Biochemist: This site on 50S ribosomal protein L5 from Striga asiatica poses a mixed chemical problem. Greasy strand side chains lie beside arginine, aspartate and glutamate, with histidines and exposed backbone close by. A binder has to cover the grease without leaving the charged and polar groups unsatisfied. The target sequence, possibly one domain of the protein, is: MARRIIRGLQPEYDPLLEPTLFTIEFLHGGLMLHIPVKDYRGGYLDYFDGVDGEMFGLIELKDFIEQLGYNSDHVNAWHVHGISLQDGSHIIDSDQLAYKVMNLIPENRIVRIVLEHVHHGDNYSNLEPEL
The starting binder, a 69-residue minibinder, is: MSSFSFTFPPFEDEKDREAIEELFDEALEIYRKASAEYERSGKSEEGYLELSYVQKEANKIIYEKAKSL

Structure prediction before any mutation:
């Protein structure tokens, strides 16, 4: 598993010999909105190639986030398996949810993850007035 | 790259949609400045807390505007 440093070179994975390998496309450093719909703007793209779905878990995800230069405790990672964040996404906060990523590897082998900066203890799912 | 679609709100009135998009653009500008300061601080805890606060406030402002439409 390695952070991609070679410009424009996308690996191809042999469907017979490498059936569980994928690339993670990270979108990070952008602004995430939750309401009225989930959306993400700005940020930067980074890629990790040769990720093995059989070995991928929360520890591995946190290591990738640390390699991008973030404190992994300060970010939420969202797996985007739909057309958009709104159409299909889930937070990756457990090994079980990280394992779900392997079951949703698309044909092009690119798994999309967006990184959200969060305030300690914040939960945007409850953006209701306190009054 | 067509990875992350911008699916903006289901407002039927174009003026309402434009108002929300303007707030998002303004929030993004503030966020980019906070993000730049976060990077300059070596991704400090202080910078992280400020960046997170800016994101929270952006969500709150846009939610309140959308609710009022």
């Amino acid at each position: 598993m390695a952070r991609r440093i070679i410009r424009g070179l996308q690996p191809e994975y042999d469907p017979l010999l490498e059936p569980t390998l994928f690339t993670i496309e990270f979108l990070h450093g952008g602004l995430m909105l939750h309401i009225p719909v989930k959306d993400y703007r700005g940020g930067y793209l980074d890629y990790f190639d040769g990720v093995d779905g059989e070995m991928f878990g929360l520890i591995e995800l946190k290591d990738f986030i640390e390699q991008l230069g973030y404190n992994s405790d300060h970010v939420n990672a969202w797996h985007v398996h739909g057309i958009s964040l709104q159409d299909g996404s889930h937070i990756i906060d457990s090994d079980q949810l990280a394992y779900k990523v392997m079951n949703l590897i698309p044909e092009n082998r690119i798994v999309r993850i967006v990184l959200e900066h969060v305030h300690h203890g914040d939960n945007y799912s409850n953006l209701e007035p306190e009054l | 790259m067509s990875s992350f679609s911008f699916t903006f709100p289901p407002f039927e009135d174009e003026k309402d949609r434009e108002a929300i998009e303007e707030l998002f653009d303004e929030a993004l500008e503030i966020y980019r400045k906070a993000s730049a300061e976060y990077e300059r601080s070596g991704k400090s805890e202080e910078g992280y807390l400020e960046l997170s606060y800016v994101q929270k406030e952006a969500n709150k402002i846009i939610y309140e505007k959308a609710k009022s439409l």

Structural biologist: Every pose and every change in binding here is computed with a structure prediction model; none is measured at the bench. In the starting model, an N-terminal loop and two helices of the binder cover the site. That design is the first baseline.

Biochemist: Take Y31V with K43W. In helix 1, binder Tyr31 lies against target Gly29, Gly30 and Leu31, and its side chain hydrogen-bonds to Gly30's backbone. In the loop between the helices, Lys43 contacts Gly69 and hydrogen-bonds to Leu68's backbone. Is this double mutant expected to increase the affinity of the binder for the target?

Structural biologist: No; a large decrease is expected, so the baseline stays. The model finds no reliable placement for the mutant, so there are no new contacts to read. Valine lacks both the ring and the hydroxyl of Tyr31, which may contribute, but K43W changes too and the two can't be separated.

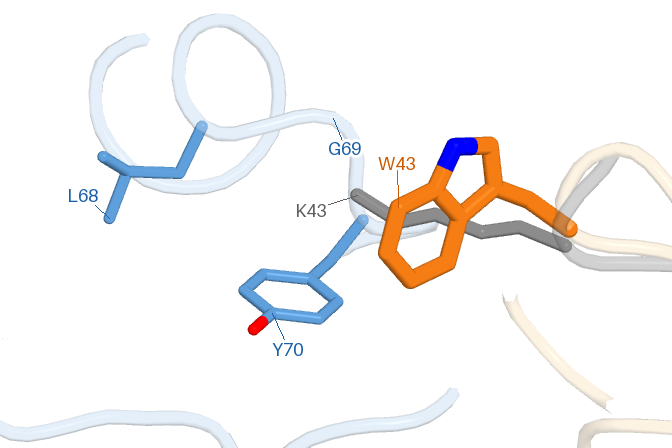
Close-up of K43W on the earlier design's pose, old side chain gray, new one orange, and target Leu68, Gly69 and Tyr70 blue. Only one of the repeated predictions is pictured each time, with dashes for its possible hydrogen bonds; the text goes by what most predictions agree on, which may be fewer bonds.

Biochemist: Now Y31E with K56E. Tyr31 has the contacts just described. Lys56, in helix 2, forms a salt bridge with target Asp122 and lies against Tyr124, while its backbone hydrogen-bonds to Tyr124. Does this mutant compromise binding relative to the baseline?

Structural biologist: Yes, the predictions say it compromises it severely, and the baseline is unchanged. Again the binder has no trustworthy position on the target. K56E puts a negative charge where a positive one faced Asp122, so repulsion is a plausible part of the loss, alongside whatever Y31E costs.

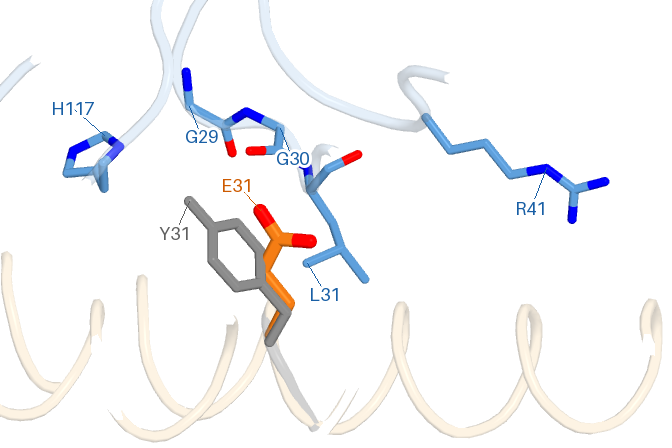
Close-up of Y31E on the earlier design's pose, with target Gly29, Gly30, Leu31, Arg41 and His117.

Biochemist: Next, S3R with N59Y. Ser3, in the N-terminal loop, touches target Arg112. Asn59, in helix 2, contacts Leu33 and Tyr124, and its side chain hydrogen-bonds to the backbone of Met32 and His34. Does the pair disrupt the binder's association with the target?

Structural biologist: Yes, association is predicted to be strongly disrupted, and the baseline holds. No dependable pose emerges. Tyrosine is much bulkier than asparagine and lacks its amide, so Asn59's backbone hydrogen bonds are probably hard to replace. S3R also sets a positive charge near Arg112, so the fault can't be pinned on one mutation.

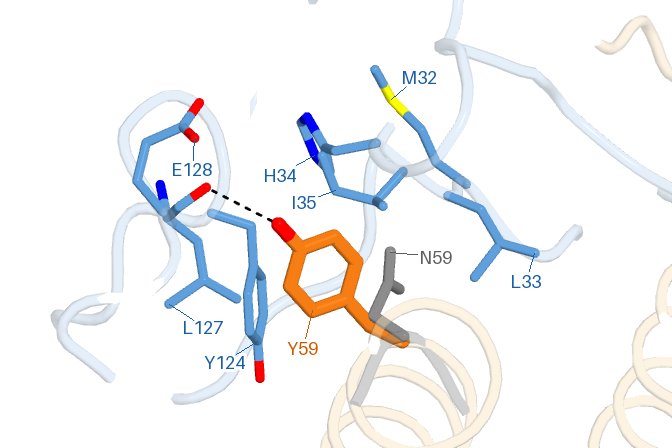
Close-up of N59Y, with target Met32, Leu33, His34, Ile35, Tyr124, Leu127 and Glu128.

Biochemist: Consider F24R with K43R. Phe24, in helix 1, covers target Leu31 and Leu33 and also meets Asp39 and Arg41. Lys43 is the loop residue that contacts Gly69 and bonds to Leu68's backbone. Is the mutant expected to increase the binder's affinity?

Structural biologist: No; a large decrease is expected, and the baseline is kept. The predicted complex loses its defined arrangement. F24R trades a hydrophobic ring for a positive charge close to Arg41, a likely liability. K43R preserves charge, which makes it the less obvious suspect, though not a cleared one.

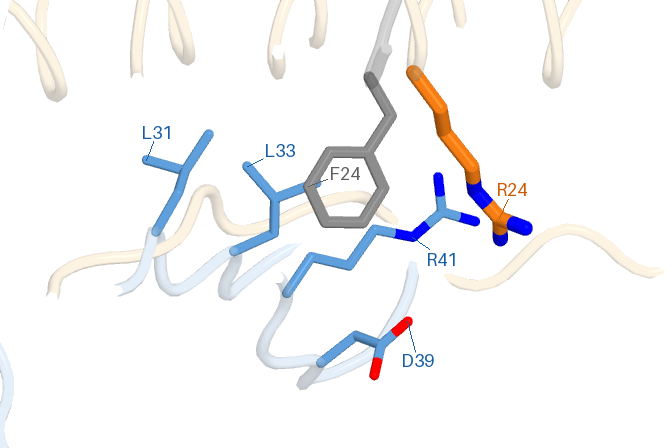
Close-up of F24R on the earlier design's pose, with target Leu31, Leu33, Asp39 and Arg41.

Biochemist: What about P9E with I62E? Pro9, in the N-terminal loop, rests against target Pro36, and Ile62, in helix 2, against Leu33. Does this mutant compromise binding relative to the baseline?

Structural biologist: Yes, it is predicted to compromise it badly, so the baseline carries on. The model can't place this binder with any certainty. Both mutations put a negative charge where a nonpolar side chain met a nonpolar target residue, which probably carries a desolvation cost. Which one costs more is unknown.

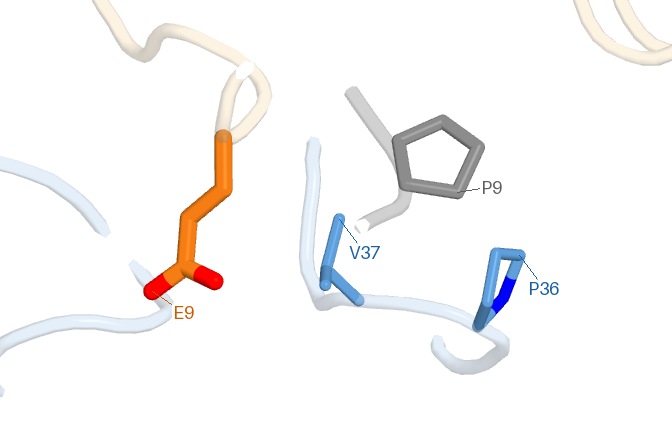
Close-up of P9E on the earlier design's pose, with target Pro36 and Val37.

Biochemist: Then D25P with S35D, both in helix 1. Asp25 forms a salt bridge with target Arg41, while Ser35 makes only slight contact with Gly29. Does the mutant disrupt the binder's association with the target?

Structural biologist: Yes, a strong disruption is predicted, and the baseline remains. No credible pose is left to inspect. Proline fits poorly inside a helix and can't pair with Arg41, so D25P is a reasonable suspect, but S35D came with it.

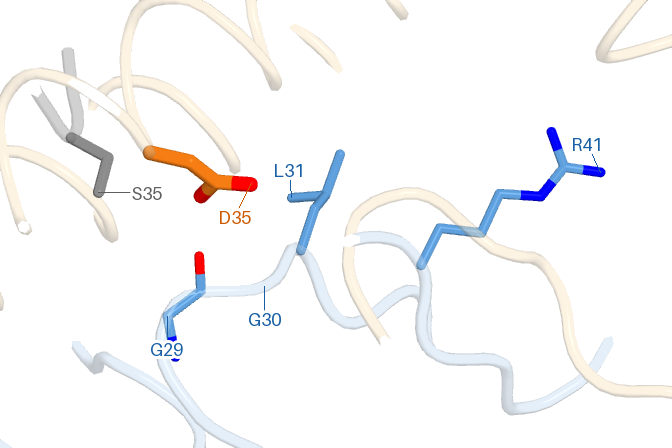
Close-up of S35D on the earlier design's pose, with target Gly29, Gly30, Leu31 and Arg41.

Biochemist: Next come F4Y and K56H. Phe4, in the N-terminal loop, contacts target Leu27, Arg112 and Val114. Lys56 has its salt bridge to Asp122 and its contacts with Tyr124. Is an increase in affinity expected?

Structural biologist: No; no real change is expected, and the mutant isn't carried forward. Tyr4 has no lasting contact with the target, and His56 keeps only its packing against Tyr124. Elsewhere, binder Glu45 gains a hydrogen bond to His74, while binder Tyr63 loses Leu127. Gains and losses may simply offset each other.

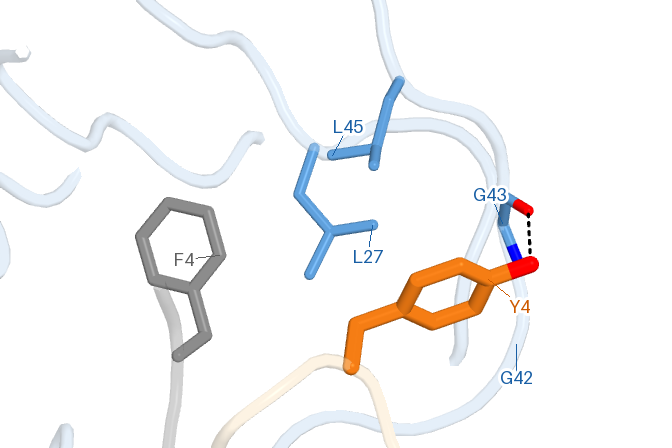
Close-up of F4Y, the old binder laid onto the new pose, with target Leu27, Gly42, Gly43 and Leu45.

Biochemist: Phe4 again, now as F4N, with I62W. Phe4 touches Leu27, Arg112 and Val114; Ile62 touches Leu33. Does this mutant compromise binding relative to the baseline?

Structural biologist: Yes, it is predicted to compromise it, clearly though less drastically than most of the losses so far. The baseline stands. The mutant's position is too uncertain to interpret. F4Y gave up Phe4's contacts at no predicted cost, so the oversized Trp62 may be the bigger problem, but polar Asn4 can't be excluded.

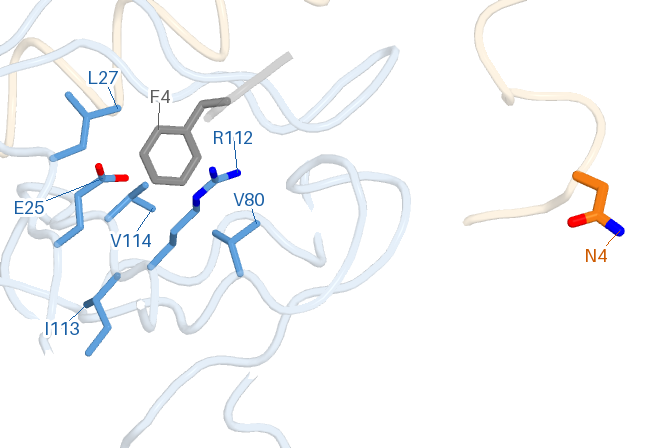
Close-up of F4N on the earlier design's pose, with target Glu25, Leu27, Val80, Arg112, Ile113 and Val114.

Biochemist: Move to Y48T and L49Y, neighbors in helix 2. Tyr48 lies against target His74 and Val118, and its side chain hydrogen-bonds to Val118's backbone. Leu49 just grazes His119. Does the pair disrupt the binder's association with the target?

Structural biologist: Yes, association is predicted to be strongly disrupted; the baseline is retained. The interface can't be modelled with confidence. Threonine is much smaller than tyrosine and probably covers His74 and Val118 poorly, though L49Y may share the blame.

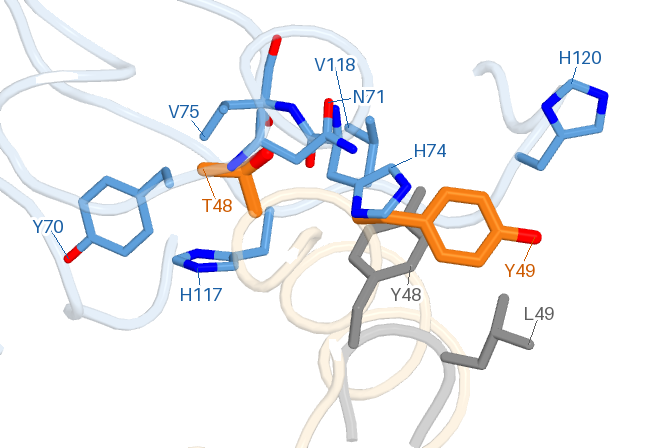
Close-up of Y48T and L49Y on the earlier design's pose, with target Tyr70, Asn71, His74, Val75, His117, Val118 and His120.

Biochemist: Position 48 again, now as Y48L, with P10Q. Tyr48 has the contacts just given, and Pro10, in the N-terminal loop, has no steady contact with the target. Is this mutant expected to increase affinity?

Structural biologist: Yes, a large increase is expected, and the mutant becomes the new baseline, carrying P10Q and Y48L. Leu48 reaches His74, His117, Val118 and His119. Binder Leu28 gains Gly42, and Tyr38 gains a hydrogen bond to His74 and contact with His117, but loses Tyr70. Asp25's salt bridge with Arg41 and Lys43's bond to Leu68's backbone also go. Leucine's hydrophobic side chain seems to suit this patch. Gln10 still touches nothing steadily, so Y48L is the likelier source, though not an isolated one.

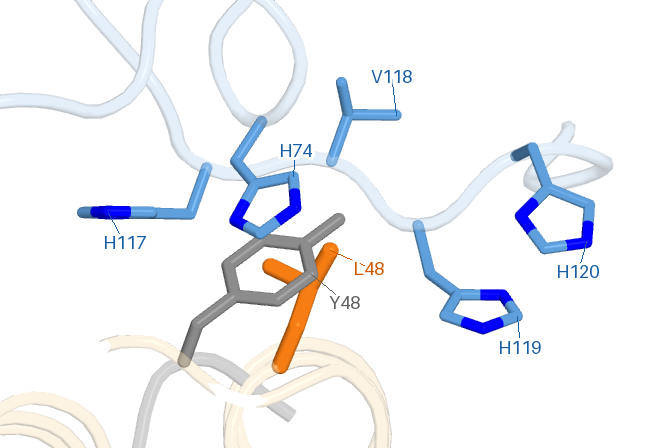
Close-up of Y48L, with target His74, His117, Val118, His119 and His120.

Biochemist: From that baseline, try L48H with F6G. Leu48 has the four contacts just listed, and Phe6, in the N-terminal loop, only brushes Asp39 and Arg41. Does this compromise binding relative to the baseline?

Structural biologist: No, it is predicted to match it, so the baseline stays as it is. His48 touches His74 and His117 and hydrogen-bonds to His117, but gives up Val118 and His119. Gly6 brushes the same two residues as before. Binder Phe11 gains Pro36, Lys43 gains Gly69 and Tyr70, and Tyr63 loses Pro36. The new polar contact may make up for the lost hydrophobic cover.

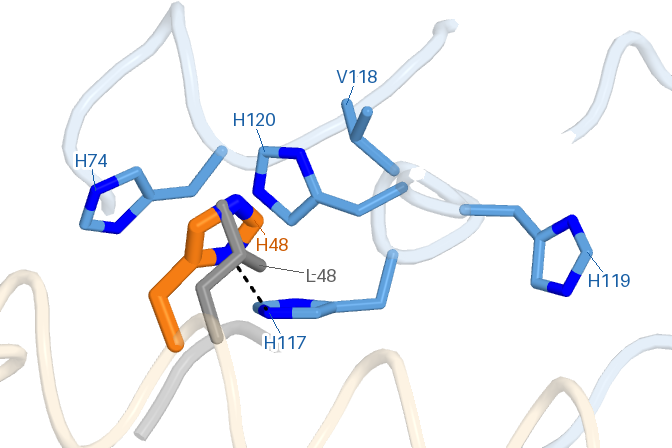
Close-up of L48H, with target His74, His117, Val118, His119 and His120.

Biochemist: Now F8I with Y63V. Phe8, in the N-terminal loop, covers target Leu33 and Pro36. Tyr63, in helix 2, meets Ile35, Pro36 and Glu128. Does this mutant disrupt the binder's association with the target?

Structural biologist: Yes, a strong disruption is predicted, and the baseline doesn't move. The binder no longer has a well-defined seat. Both mutations replace an aromatic ring with a smaller aliphatic group, so lost hydrophobic cover is a fair guess, with no way yet to say where it matters.

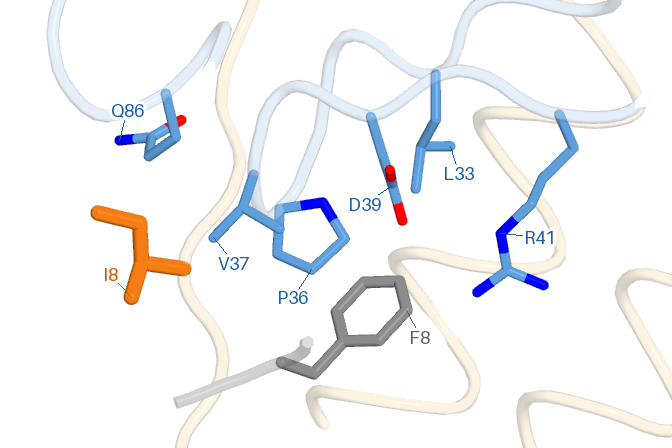
Close-up of F8I on the earlier design's pose, with target Leu33, Pro36, Val37, Asp39, Arg41 and Gln86.

Biochemist: Back to position 31 with Y31K, alongside M1T. In this baseline Tyr31 contacts Gly30 and Leu31 and hydrogen-bonds to Gly30's backbone and to His117. Met1, at the start of the loop, has no steady contact. Is an increase in affinity expected?

Structural biologist: No; a large decrease is expected, and the baseline survives. No firm pose is predicted. Valine, glutamate and lysine at position 31 have now all coincided with large losses, and all three lack tyrosine's ring. Each had a partner mutation, so the pattern is suggestive, not proven.

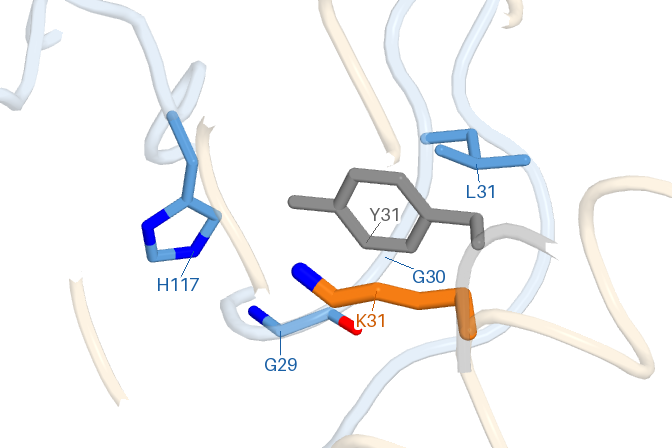
Close-up of Y31K, with target Gly29, Gly30, Leu31 and His117.

Biochemist: Next, S35H with T7I. Ser35, in helix 1, has no steady contact in this baseline, and Thr7, in the N-terminal loop, only skims Val37 and Asp39. Does the mutant compromise binding relative to the baseline?

Structural biologist: No, it is a predicted improvement, a clear one, and T7I and S35H join the baseline. His35 sits against Gly29 and hydrogen-bonds to His117, while Ile7 has no lasting contact. Asp25 regains its salt bridge with Arg41, Leu28 gains Leu31, and Lys43 gains Gly69. Phe4 loses Leu27, Tyr38 its bond to His74, and Tyr63 its contact with Pro36. The larger, polar His35 probably helps, but T7I isn't ruled out.

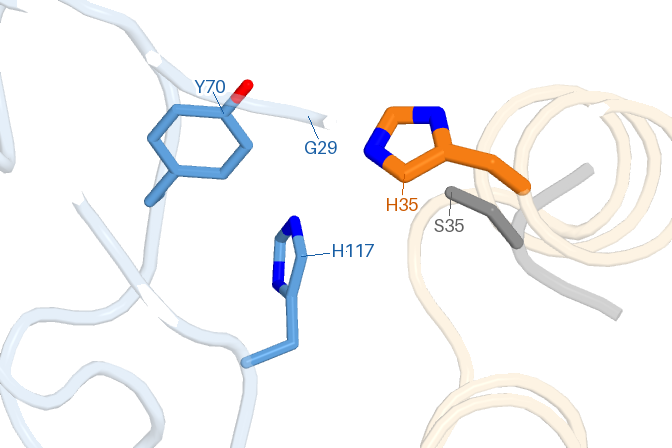
Close-up of S35H, with target Gly29, Tyr70 and His117.

Biochemist: On this baseline, consider Q55K with M1S. Gln55, in helix 2, lies against Leu31 and Met32 and hydrogen-bonds to Met32's backbone and to Glu116. Met1 now touches Glu25. Does this disrupt the binder's association with the target?

Structural biologist: Yes, association is predicted to be disrupted, plainly but not drastically, and the baseline stays. Lys55 actually gains salt bridges with Glu116 and Asp122 and hydrogen bonds to Tyr124 and His117's backbone. It keeps Leu31 but loses Met32. Ser1 touches nothing steadily, Leu28 loses Leu31, and Lys43 loses Gly69. The contacts don't really explain the decline; the lost bond to Met32's backbone is one possibility.

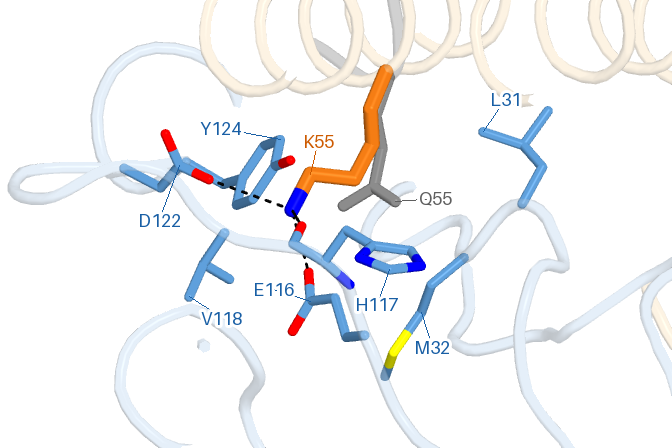
Close-up of Q55K, with target Leu31, Met32, Glu116, His117, Val118, Asp122 and Tyr124.

Biochemist: M1S returns, this time with Y63A. Met1 touches Glu25, and Tyr63 now contacts only Ile35. Is the mutant expected to increase affinity?

Structural biologist: No; no real change is expected, and the baseline is kept. Ser1 again has no steady contact, but Ala63 still meets Ile35, which may be why little is lost. Phe11 gains Pro36, Gln55 loses its packing against Met32, and Asn59 loses a bond to Ile35's backbone. With M1S tolerated here, Q55K looks the likelier culprit in the previous mutant.

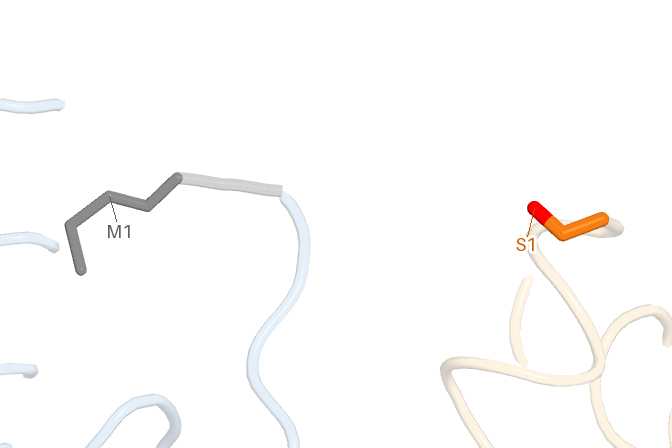
Close-up of M1S, the old binder laid onto the new pose, with no target residue close enough to be drawn.

Biochemist: Finally, D25L with L51I. Asp25 holds its salt bridge with Arg41, and Leu51, in helix 2, sits against His117. Does this mutant compromise binding relative to the baseline?

Structural biologist: Yes, it is predicted to compromise it severely, so the baseline is final. Leu25 merely grazes Arg41, while Ile51 keeps His117. Gln55 gains a bond to His117's backbone but loses Glu116 and its packing against Met32, and Asn59 loses its bond to Ile35's backbone. Leucine can't pair with Arg41's charge, which points to D25L, though L51I was never tested apart.

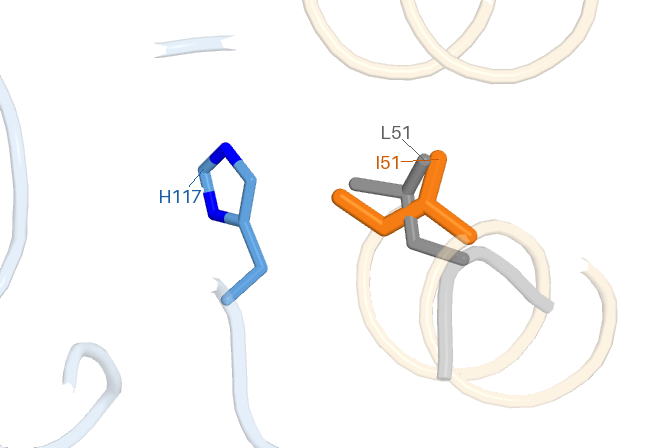
Close-up of L51I, with target His117.

Structural biologist: The overall best is therefore the design with T7I, P10Q, S35H and Y48L, predicted to bind far better than the start: MSSFSFIFPQFEDEKDREAIEELFDEALEIYRKAHAEYERSGKSEEGLLELSYVQKEANKIIYEKAKSL

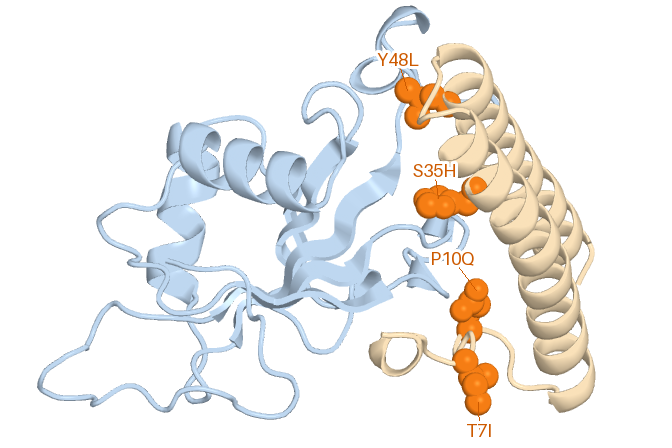
The whole final complex, target pale blue and binder pale orange, with the side chains that differ from the start as orange spheres.

Biochemist: So what does this target want from a binder?

Structural biologist: The predictions favor a hydrophobic core with polar groups placed precisely around it. Phe24 and Ile62 cover Leu33, with Phe8 reaching Pro36 as well; charge at 24 or 62, or tryptophan at 62, went with losses. Position 31 favors tyrosine, and Asn59 is best left to bond with the strand's backbone. Gln55 also looks worth keeping, even against a lysine that makes more charged contacts.

Near the target's histidines, position 48 favors leucine, with histidine about as good and threonine doubtful. Histidine at 35 looks helpful beside Gly29 and His117. Asp25 suits Arg41, although one improved design lacked that salt bridge, so its worth is uncertain. At 56, avoid a negative charge facing Asp122; histidine appears tolerable. Positions 1, 4 and 63 allow some change: serine, tyrosine and alanine, respectively, cost little in the models.

Most of these mutations came in pairs, so these are leads for single-mutation tests, and whether any of these designs truly binds remains unknown.